Designing an antibody Fv against Pseudomonas HslU

The target is a Pseudomonas sequence annotated as the ATP-binding subunit HslU of the ATP-dependent Hsl protease (also called LapA), possibly a single domain of it: MSKIASPVSQARDSYELVGRRIQRLIAAPGVQKVQVVTVARNDDESPEAWQQVLQEIEDTSGVRMERLESGAVRIGWREYCEA

The starting antibody Fv has these heavy and light variable domains: VH: DVQLQESGPSLVKPSQTLSLTCSVTGDLIDSQFWSWIRKFPGNRLEYMGYVFFKIFEYYNPSLKSRISITRDTSKNQYYLDLNSVTTEDTATYYCANINRGYWGQGTLVTVSA VL: DIVLTQSPATLSVTPGNSVSLSCRASQSIDDFLHWYQQKSHESPRLLIKFASELQSGIPSRFSGSGSGTDFTLSINSVETEDFGMYFCQQAYSSTHTFGGGTKLEIK

A model of the two together, with the target as the first chain:
């Protein structure tokens, strides 16, 4: 019997999926060296989860976020923002 | 100048939770990787995990659900909680910003009955 | 986990001579390797980052080389203040790992 998650549980799972993927990208050692990364939503990711994760990152002090015409987002911090 | 200082108990009993505080001065903790590392007797170093940004944390899988790293930006502090400790958790604990080369002085925590 | 093997375990040297310390990784880690010095009762001190980049404030007699799996820390004309432990650390994976260390001691 398959488990059907509640709407709140599905939203939380979608949020955590997007968050973990972005965390992996930001934590890459090359990205940490330059302190800027460009990310885009995967087709299988919830647009609502995507926006929620981006909003929470943008609320972090010292972060600059630029939304590009392609739909991708450039996230910069520390040295990138202070340059 | 960036300075990191560990604080907390030096003796913890088995099965208890080890709780440490890292106080940071000279930089804000909100937008960099802030880590805990421990050094066992015999000079073996183990990376425990980090906090980054407002919402990200990472834990070494070897510590599984025993570890929690949290932060309080209003105090510019971050914290280590390690649950259900055993004598094998006896080590010197460091807080660090590894990417910038900033380390605290380290605090020895002994787990003993 | 990525295993880092440092050799030799102990290296005895007369001040003024030059030495090389080895760190080998169990898989390629590109250039994501850092070198630390730790003296007794002190915290680790970052010397070299990304295999070859000298950290600000570190004397130029320290240098690093290598990529992939084989890395070397070189100290040209060792000074008495250089004695202590040296560790390599990989930052290729999120679970960073450290080598077992090389003790540099006076001959």
């Amino acid at each position: 019997m398959s488990k059907i998650a509640s709407p709140v549980s599905q939203a939380r799972d979608s949020y955590e999926l997007v968050g973990r993927r972005i965390q992996r990208l930001i934590a890459a050692p090359g990205v940490q060296k330059v302190q800027v990364v460009t990310v885009a939503r995967n087709d299988d990711e919830s647009p609502e989860a995507w926006q929620q994760v981006l909003q929470e990152i943008e609320d972090t002090s010292g972060v600059r976020m630029e939304r590009l015409e392609s739909g991708a987002v450039r996230i910069g911090w520390r040295e990138y923002c202070e340059a | 100048d960036v300075q990191l200082q560990e604080s907390g108990p030096s003796l913890v009993k088995p099965s208890q939770t080890l709780s440490l505080t890292c106080s940071v001065t000279g930089d804000l903790i909100d937008s960099q990787f802030w880590s805990w590392i421990r050094k066992f007797p015999g000079n073996r170093l183990e990376y425990m995990g980090y906090v980054f940004f407002k919402i990200f944390e990472y834990y070494n899988p070897s510590l599984k659900s025993r570890i929690s790293i949290t932060r309080d930006t209003s105090k510019n502090q971050y914290y280590l909680d390690l649950n259900s400790v055993t004598t094998e958790d006896t080590a010197t604990y460091y807080c660090a910003n590894i990417n910038r080369g900033y380390w605290g002085q380290g605090t020895l925590v002994t787990v003993s009955a | 986990d990525i295993v880092l093997t440092q050799s030799p375990a102990t290296l005895s040297v007369t001040p003024g001579n030059s030495v090389s310390l080895s760190c080998r990784a169990s898989q390629s880690i590109d250039d994501f390797l850092h070198w630390y010095q730790q003296k007794s009762h002190e915290s680790p001190r970052l010397l070299i980052k990304f295999a070859s980049e000298l950290q600000s404030g570190i004397p130029s007699r320290f240098s690093g080389s290598g990529s992939g799996t084989d890395f070397t820390l070189s100290i040209n004309s060792v000074e008495t203040e250089d004695f202590g432990m040296y560790f390599c650390q990989q930052a290729y994976s999120s679970t960073h790992t450290f080598g077992g260390g090389t003790k540099l001691e006076i001959k």

The site is largely helical. Target I22, I26, I57, V63 and W77 form a hydrophobic patch, bordered by polar Q23, Q32 and T60 and charged K33 and R78. The starting antibody covers the patch with CDR-H2, brings CDR-H1 to R78, and meets P29 and K33 with its light chain.

Antibody residues are marked heavy or light, and numbering runs sequentially along each chain. All structures and binding effects here are computed estimates that have not been tested by experiment.

1. Problem: What does light F32→H, in CDR-L1, do? Solution: Predicted binding is unchanged. Histidine rests against target P29 as phenylalanine does, suggesting that either flat ring can cover the proline. Light Y92 also comes to lie on P29, while heavy F33 loses target A27. The starting design stays.

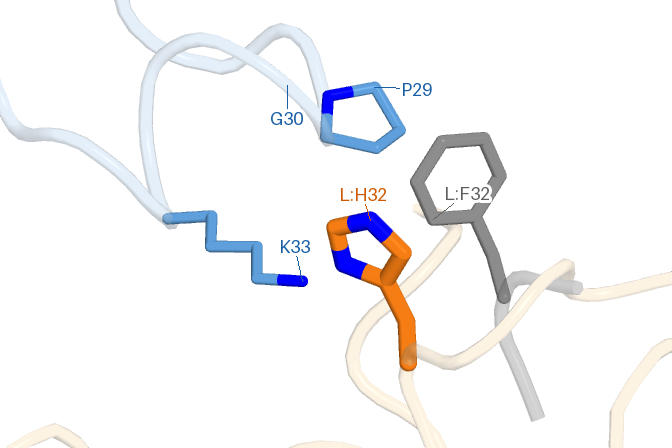
Light F32→H beside target P29, G30 and K33, with the old side chain gray, the new one orange and target residues blue. The close-ups each come from a single predicted structure, whose polar contacts are dashed; a bond that most other predictions lack is treated as absent in the text.

2. Problem: How does heavy D30→Y/S31→G, in CDR-H1, fare? Solution: The mutant comes out behind in the prediction and is dropped. Originally, heavy D30 touches target S61 and heavy S31 touches target R78. The mutant cannot be placed reliably, so its contacts are unknown. A bulky ring replacing an acid, or a loop loosened by glycine, could be responsible.

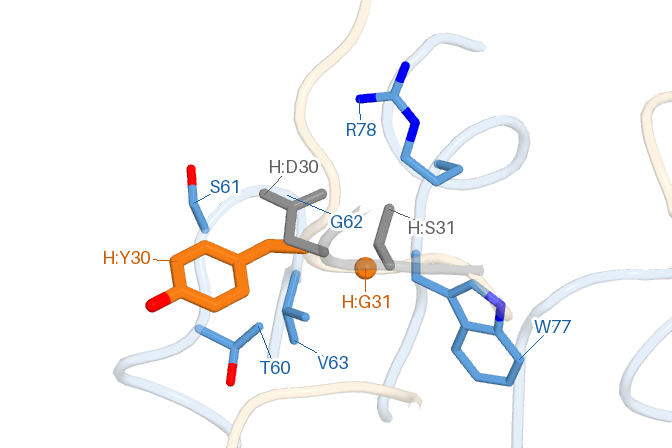
Heavy D30→Y/S31→G with target T60, S61, W77 and R78.

3. Problem: What follows from heavy D30→W/F53→Q, in CDR-H1 and CDR-H2? Solution: Predicted binding is greatly reduced, and the pair is rejected. Heavy F53 normally sits among target I26, I57, T60, V63 and W77, but the mutant has no dependable binding geometry. Polar glutamine probably suits that greasy surface poorly, although a large tryptophan near target S61 may also contribute.

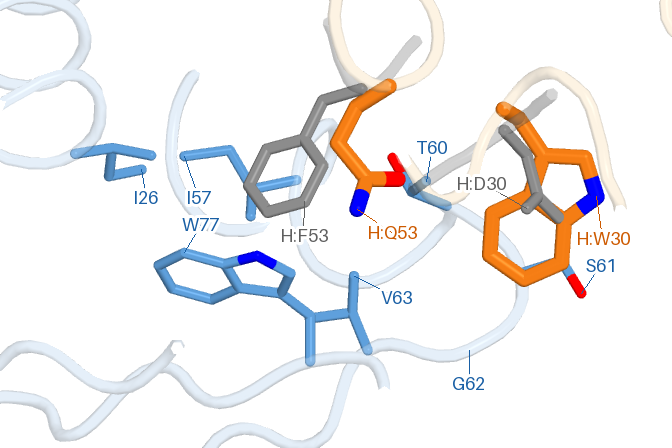
Heavy D30→W/F53→Q laid onto the earlier design's pose, with target I26, I57, S61, V63 and W77.

4. Problem: What is the effect of heavy D30→N/F33→V, both in CDR-H1? Solution: The pair is predicted to weaken binding and is left behind. It removes the charge beside target S61 and replaces the ring lying on target A27 and Q32 with a short, branched side chain. The resulting complex is too uncertain to read, and neither mutation can be blamed individually.

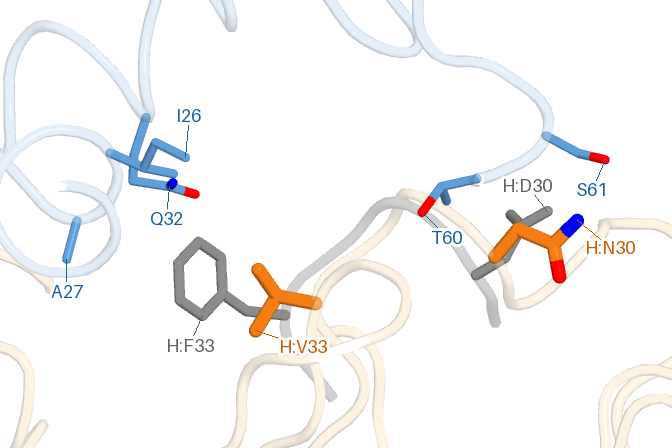
Heavy D30→N/F33→V near target A27, Q32 and S61.

5. Problem: What does heavy S31→G do alone? Solution: Predicted binding stays about level, so serine remains. Glycine gives up the contact with target R78 and only grazes T60, S61, V63 and W77. Nearby rings shift: heavy F33 trades target A27 for I26, heavy F56 gains target I22, and heavy F53 loses target I26 and W77. This tolerance suggests that the loss in mutant 2 involves heavy D30→Y, alone or in combination.

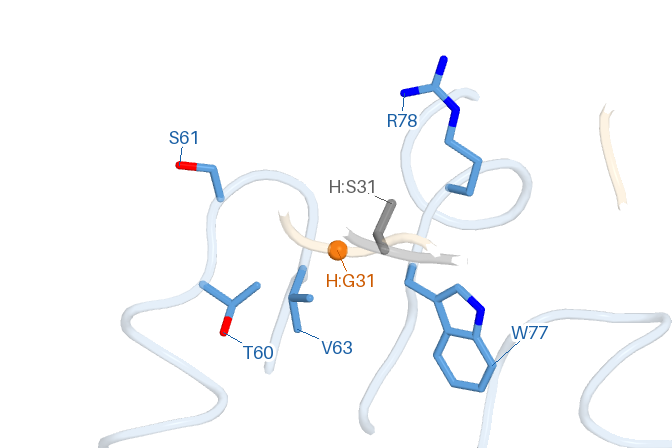
Heavy S31→G with target T60, S61, V63, W77 and R78.

6. Problem: How does heavy Y50→S/Y58→H, in CDR-H2, compare? Solution: It is about as likely to bind, by the model, and is not adopted. Serine loses the hydrogen bond from heavy Y50 to target Q23, while heavy position 58 just brushes Q23 with either ring. New contacts, including heavy F52 on target Q23 and heavy F56 on target I26, may compensate.

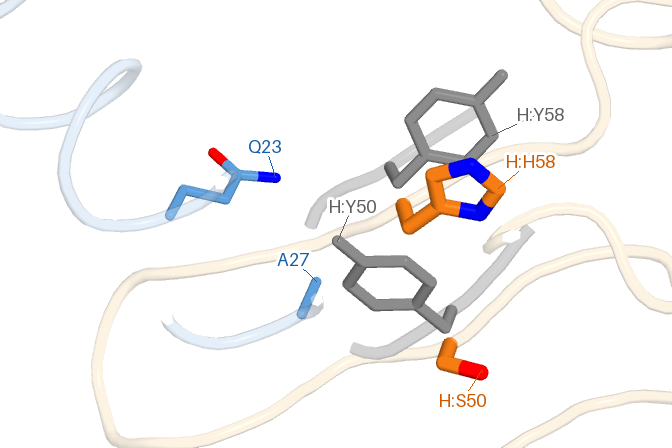
Heavy Y50→S/Y58→H beside target Q23 and A27.

7. Problem: What happens with heavy E57→Q, in CDR-H2? Solution: Predicted binding is unchanged, and the starting design stands. Both residues hydrogen-bond to target Q23 through their backbone, which does not require a particular side chain. Removing the negative charge appears to matter little.

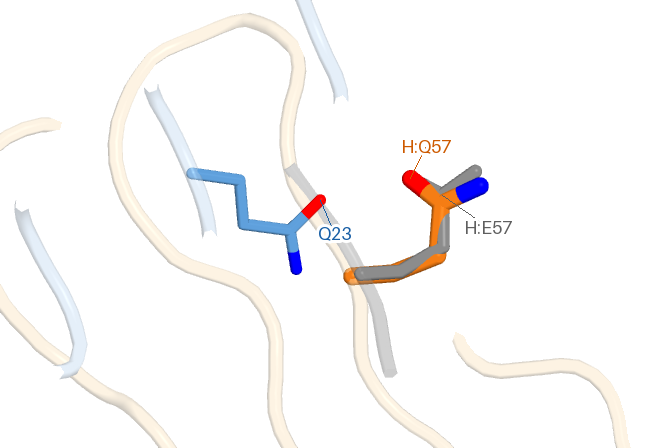
Heavy E57→Q next to target Q23.

8. Problem: How does heavy F33→M, in CDR-H1, fare? Solution: Predicted binding is greatly improved, making this the best design so far. Phenylalanine lies against target A27 and Q32, and methionine keeps Q32 without adding a partner, so the contacts alone do not explain the gain. A flexible, unbranched side chain may fit this surface more comfortably than a rigid ring.

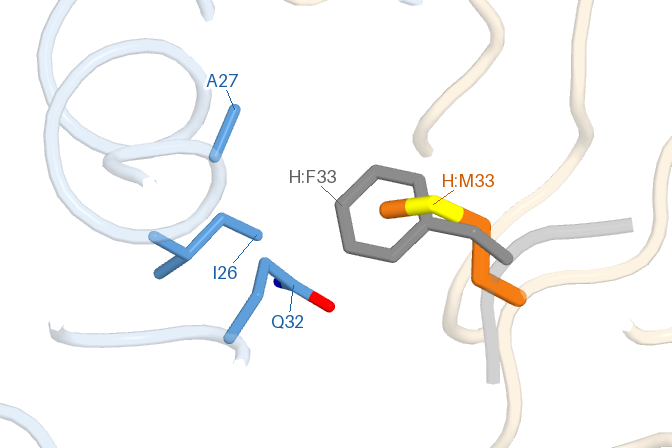
Heavy F33→M with target I26, A27 and Q32.

9. Problem: With heavy M33 in place, what does heavy E57→R do? Solution: It is predicted to strengthen binding and is carried forward. The backbone hydrogen bond to target Q23 persists, and no new salt bridge accounts for the result. Since neutral glutamine makes no difference here, arginine's positive charge or length may help, perhaps through longer-range attraction to a site containing target E56 and D59.

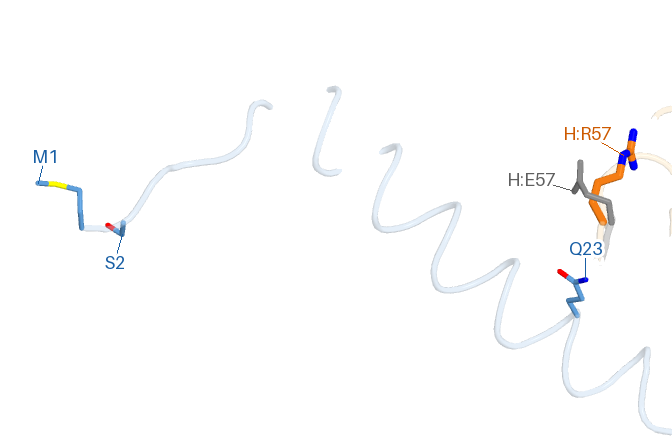
Heavy E57→R with target M1, S2 and Q23.

10. Problem: What comes of heavy F53→V/F56→W, both in CDR-H2? Solution: The modelled interface deteriorates sharply, so both phenylalanines stay. In the best design so far they share the hydrophobic patch, with heavy F56 against target I22, Q23, I26 and I57. The mutant finds no convincing placement. Valine may leave a gap and tryptophan may crowd the helices, but their effects cannot be separated.

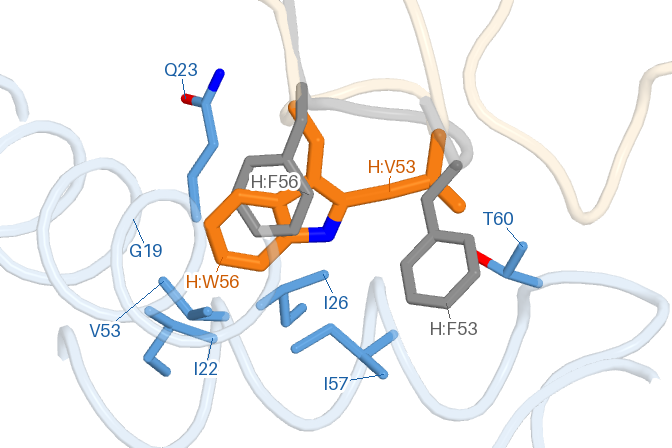
Heavy F53→V/F56→W among target I22, Q23, I26, I57 and T60.

11. Problem: What does light Y92→F, in CDR-L3, do? Solution: The prediction is essentially a tie, and tyrosine is retained. Either ring makes only glancing contact with target P29, so the hydroxyl group seems to contribute little at this edge of the interface.

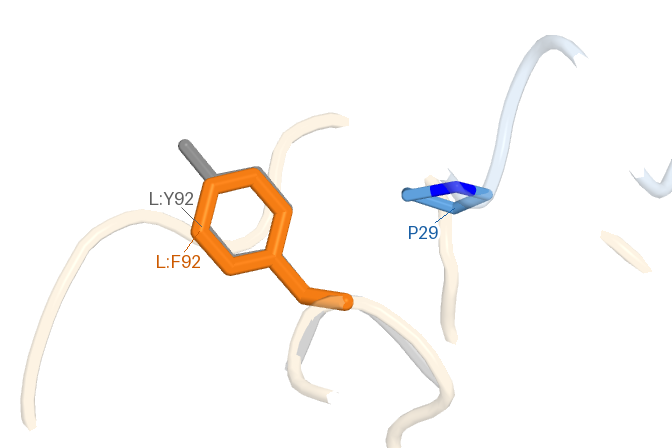
Light Y92→F beside target P29.

12. Problem: How does heavy F56→Q, in CDR-H2, compare? Solution: The mutant is far less likely to bind, by the model, and is discarded. Without the ring that covers target I22, Q23, I26 and I57, no reliable complex emerges. This single mutation isolates the importance of heavy F56, probably because a polar amide cannot replace a broad nonpolar face against isoleucines.

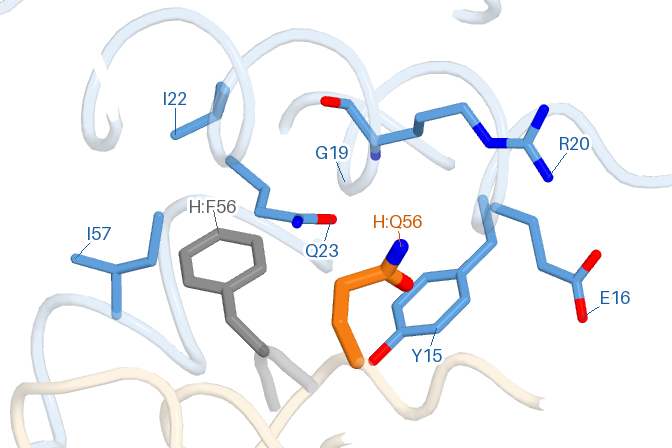
Heavy F56→Q with target G19, I22, Q23 and I57.

13. Problem: What is the effect of heavy M33→V/R57→N? Solution: The pair comes out far behind in the prediction and is not kept. Heavy M33 reaches target A27 and Q32 in the best design so far, whereas valine scarcely reaches Q32. Heavy N57 preserves the backbone bond to target Q23 but lacks arginine's charge. Heavy Y50, F52 and F56 lose contacts with target Q23, Q32 and I26 respectively, although light D31 gains a salt bridge to target K33. Valine may be too short, but either mutation could contribute.

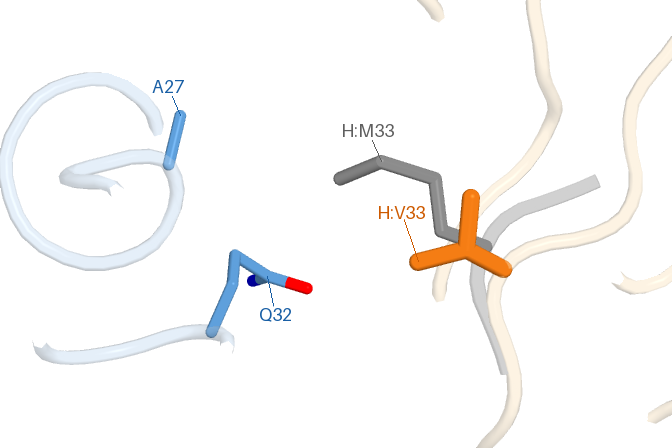
Heavy M33→V near target A27 and Q32.

14. Problem: What follows from heavy Q32→D/light D31→E, in CDR-H1 and CDR-L1? Solution: The modelled interface improves, and both mutations join the best design so far. Heavy Q32 simply leans on target R78, whereas aspartate adds a salt bridge to it and a hydrogen bond to target Q35. Light D31 has no stable partner, but the longer glutamate pairs with target K33. Both acids plausibly help, in unknown shares.

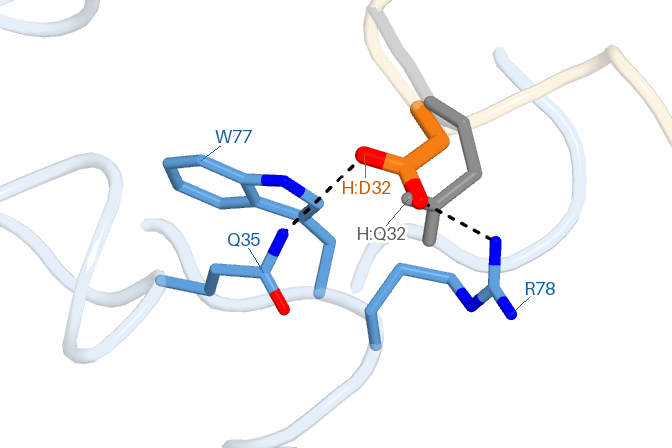
Heavy Q32→D with target Q35, W77 and R78.

15. Problem: What happens with heavy F52→L, in CDR-H2? Solution: Predicted binding is about the same, and phenylalanine stays. The ring presses on target I26, Q32 and W77, while leucine only skims I26 and Q32. Despite its contacts, this ring appears dispensable, at least when another hydrophobic side chain replaces it.

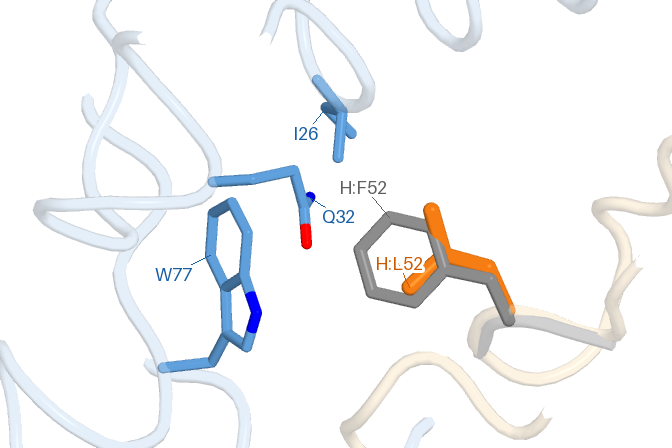
Heavy F52→L beside target I26, Q32 and W77.

16. Problem: How does light Y92→D, in CDR-L3, fare? Solution: It draws level in the prediction and is not taken up. Aspartate, like tyrosine, hardly meets target P29. The salt bridge between light E31 and target K33 disappears without evident cost, hinting that this bridge is not essential.

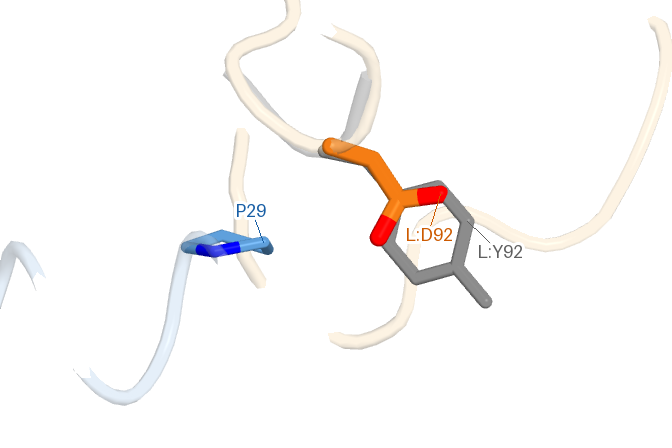
Light Y92→D next to target P29.

17. Problem: What does heavy D32→Q/M33→F, which restores the starting CDR-H1, do? Solution: Predicted binding is greatly reduced, and the reversal is rejected. Glutamine still touches target R78 but loses the salt bridge and the hydrogen bond to target Q35. Phenylalanine lies on target I26 and Q32, while heavy F56 and F52 respectively lose those partners and heavy K54 loses its backbone bond to target T60. The ring may displace CDR-H2, though both mutations could matter.

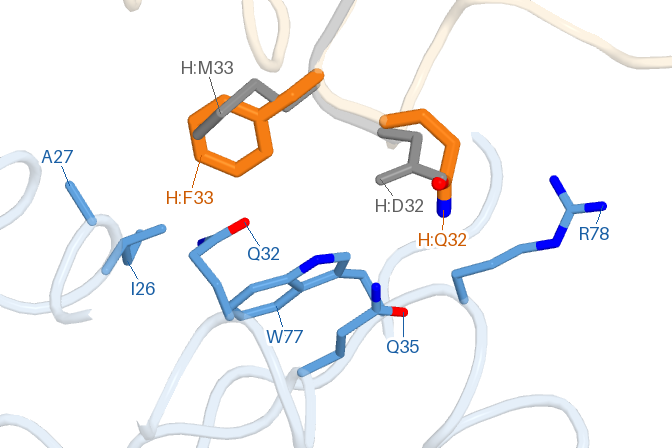
Heavy D32→Q/M33→F with target I26, Q32, Q35 and R78.

18. Problem: What does heavy Y50→S do alone? Solution: Predicted binding is unchanged, so tyrosine is kept. The hydrogen bond to target Q23 goes, as do the contacts of heavy M33 and F52 with target Q32. Heavy Y58 may make up the difference by settling on target Q23 and A27 and hydrogen-bonding to the Q23 backbone.

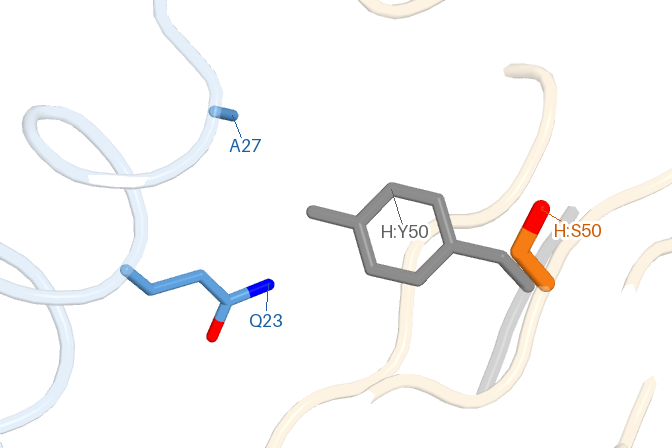
Heavy Y50→S near target Q23 and A27.

The best design overall carries heavy Q32→D/F33→M/E57→R and light D31→E, with a confidently modelled interface and greatly improved predicted binding over the start: VH: DVQLQESGPSLVKPSQTLSLTCSVTGDLIDSDMWSWIRKFPGNRLEYMGYVFFKIFRYYNPSLKSRISITRDTSKNQYYLDLNSVTTEDTATYYCANINRGYWGQGTLVTVSA VL: DIVLTQSPATLSVTPGNSVSLSCRASQSIDEFLHWYQQKSHESPRLLIKFASELQSGIPSRFSGSGSGTDFTLSINSVETEDFGMYFCQQAYSSTHTFGGGTKLEIK

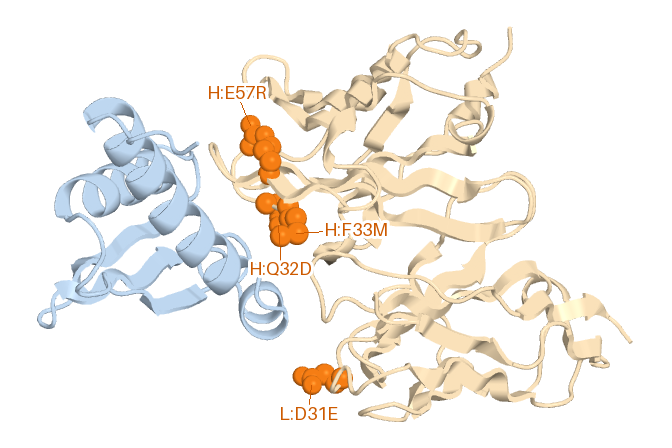
The final complex, with the target pale blue, the antibody pale orange and side chains that differ from the start as orange spheres.

Against this target, the predictions favor a hydrophobic center with matching charges around it. Phenylalanines at heavy 53 and 56 cover the patch around target I26 and I57, with the most direct evidence for heavy F56. Flexible methionine is preferred at heavy 33, beside target Q32, and arginine at heavy 57. Acids at heavy 32 and light 31, facing target R78 and K33, are favored as a pair, adding to the salt bridges from heavy D27 and light E53.

Heavy 31, 50, 52 and 58 and light 32 and 92 tolerate the replacements tried, without predicted gain. The predictions argue against glutamine at heavy 56 and phenylalanine at heavy 33. On the less direct evidence of paired mutations, they also discourage a small or polar residue at heavy 53, tryptophan at heavy 56, valine at heavy 33, and replacing heavy D30.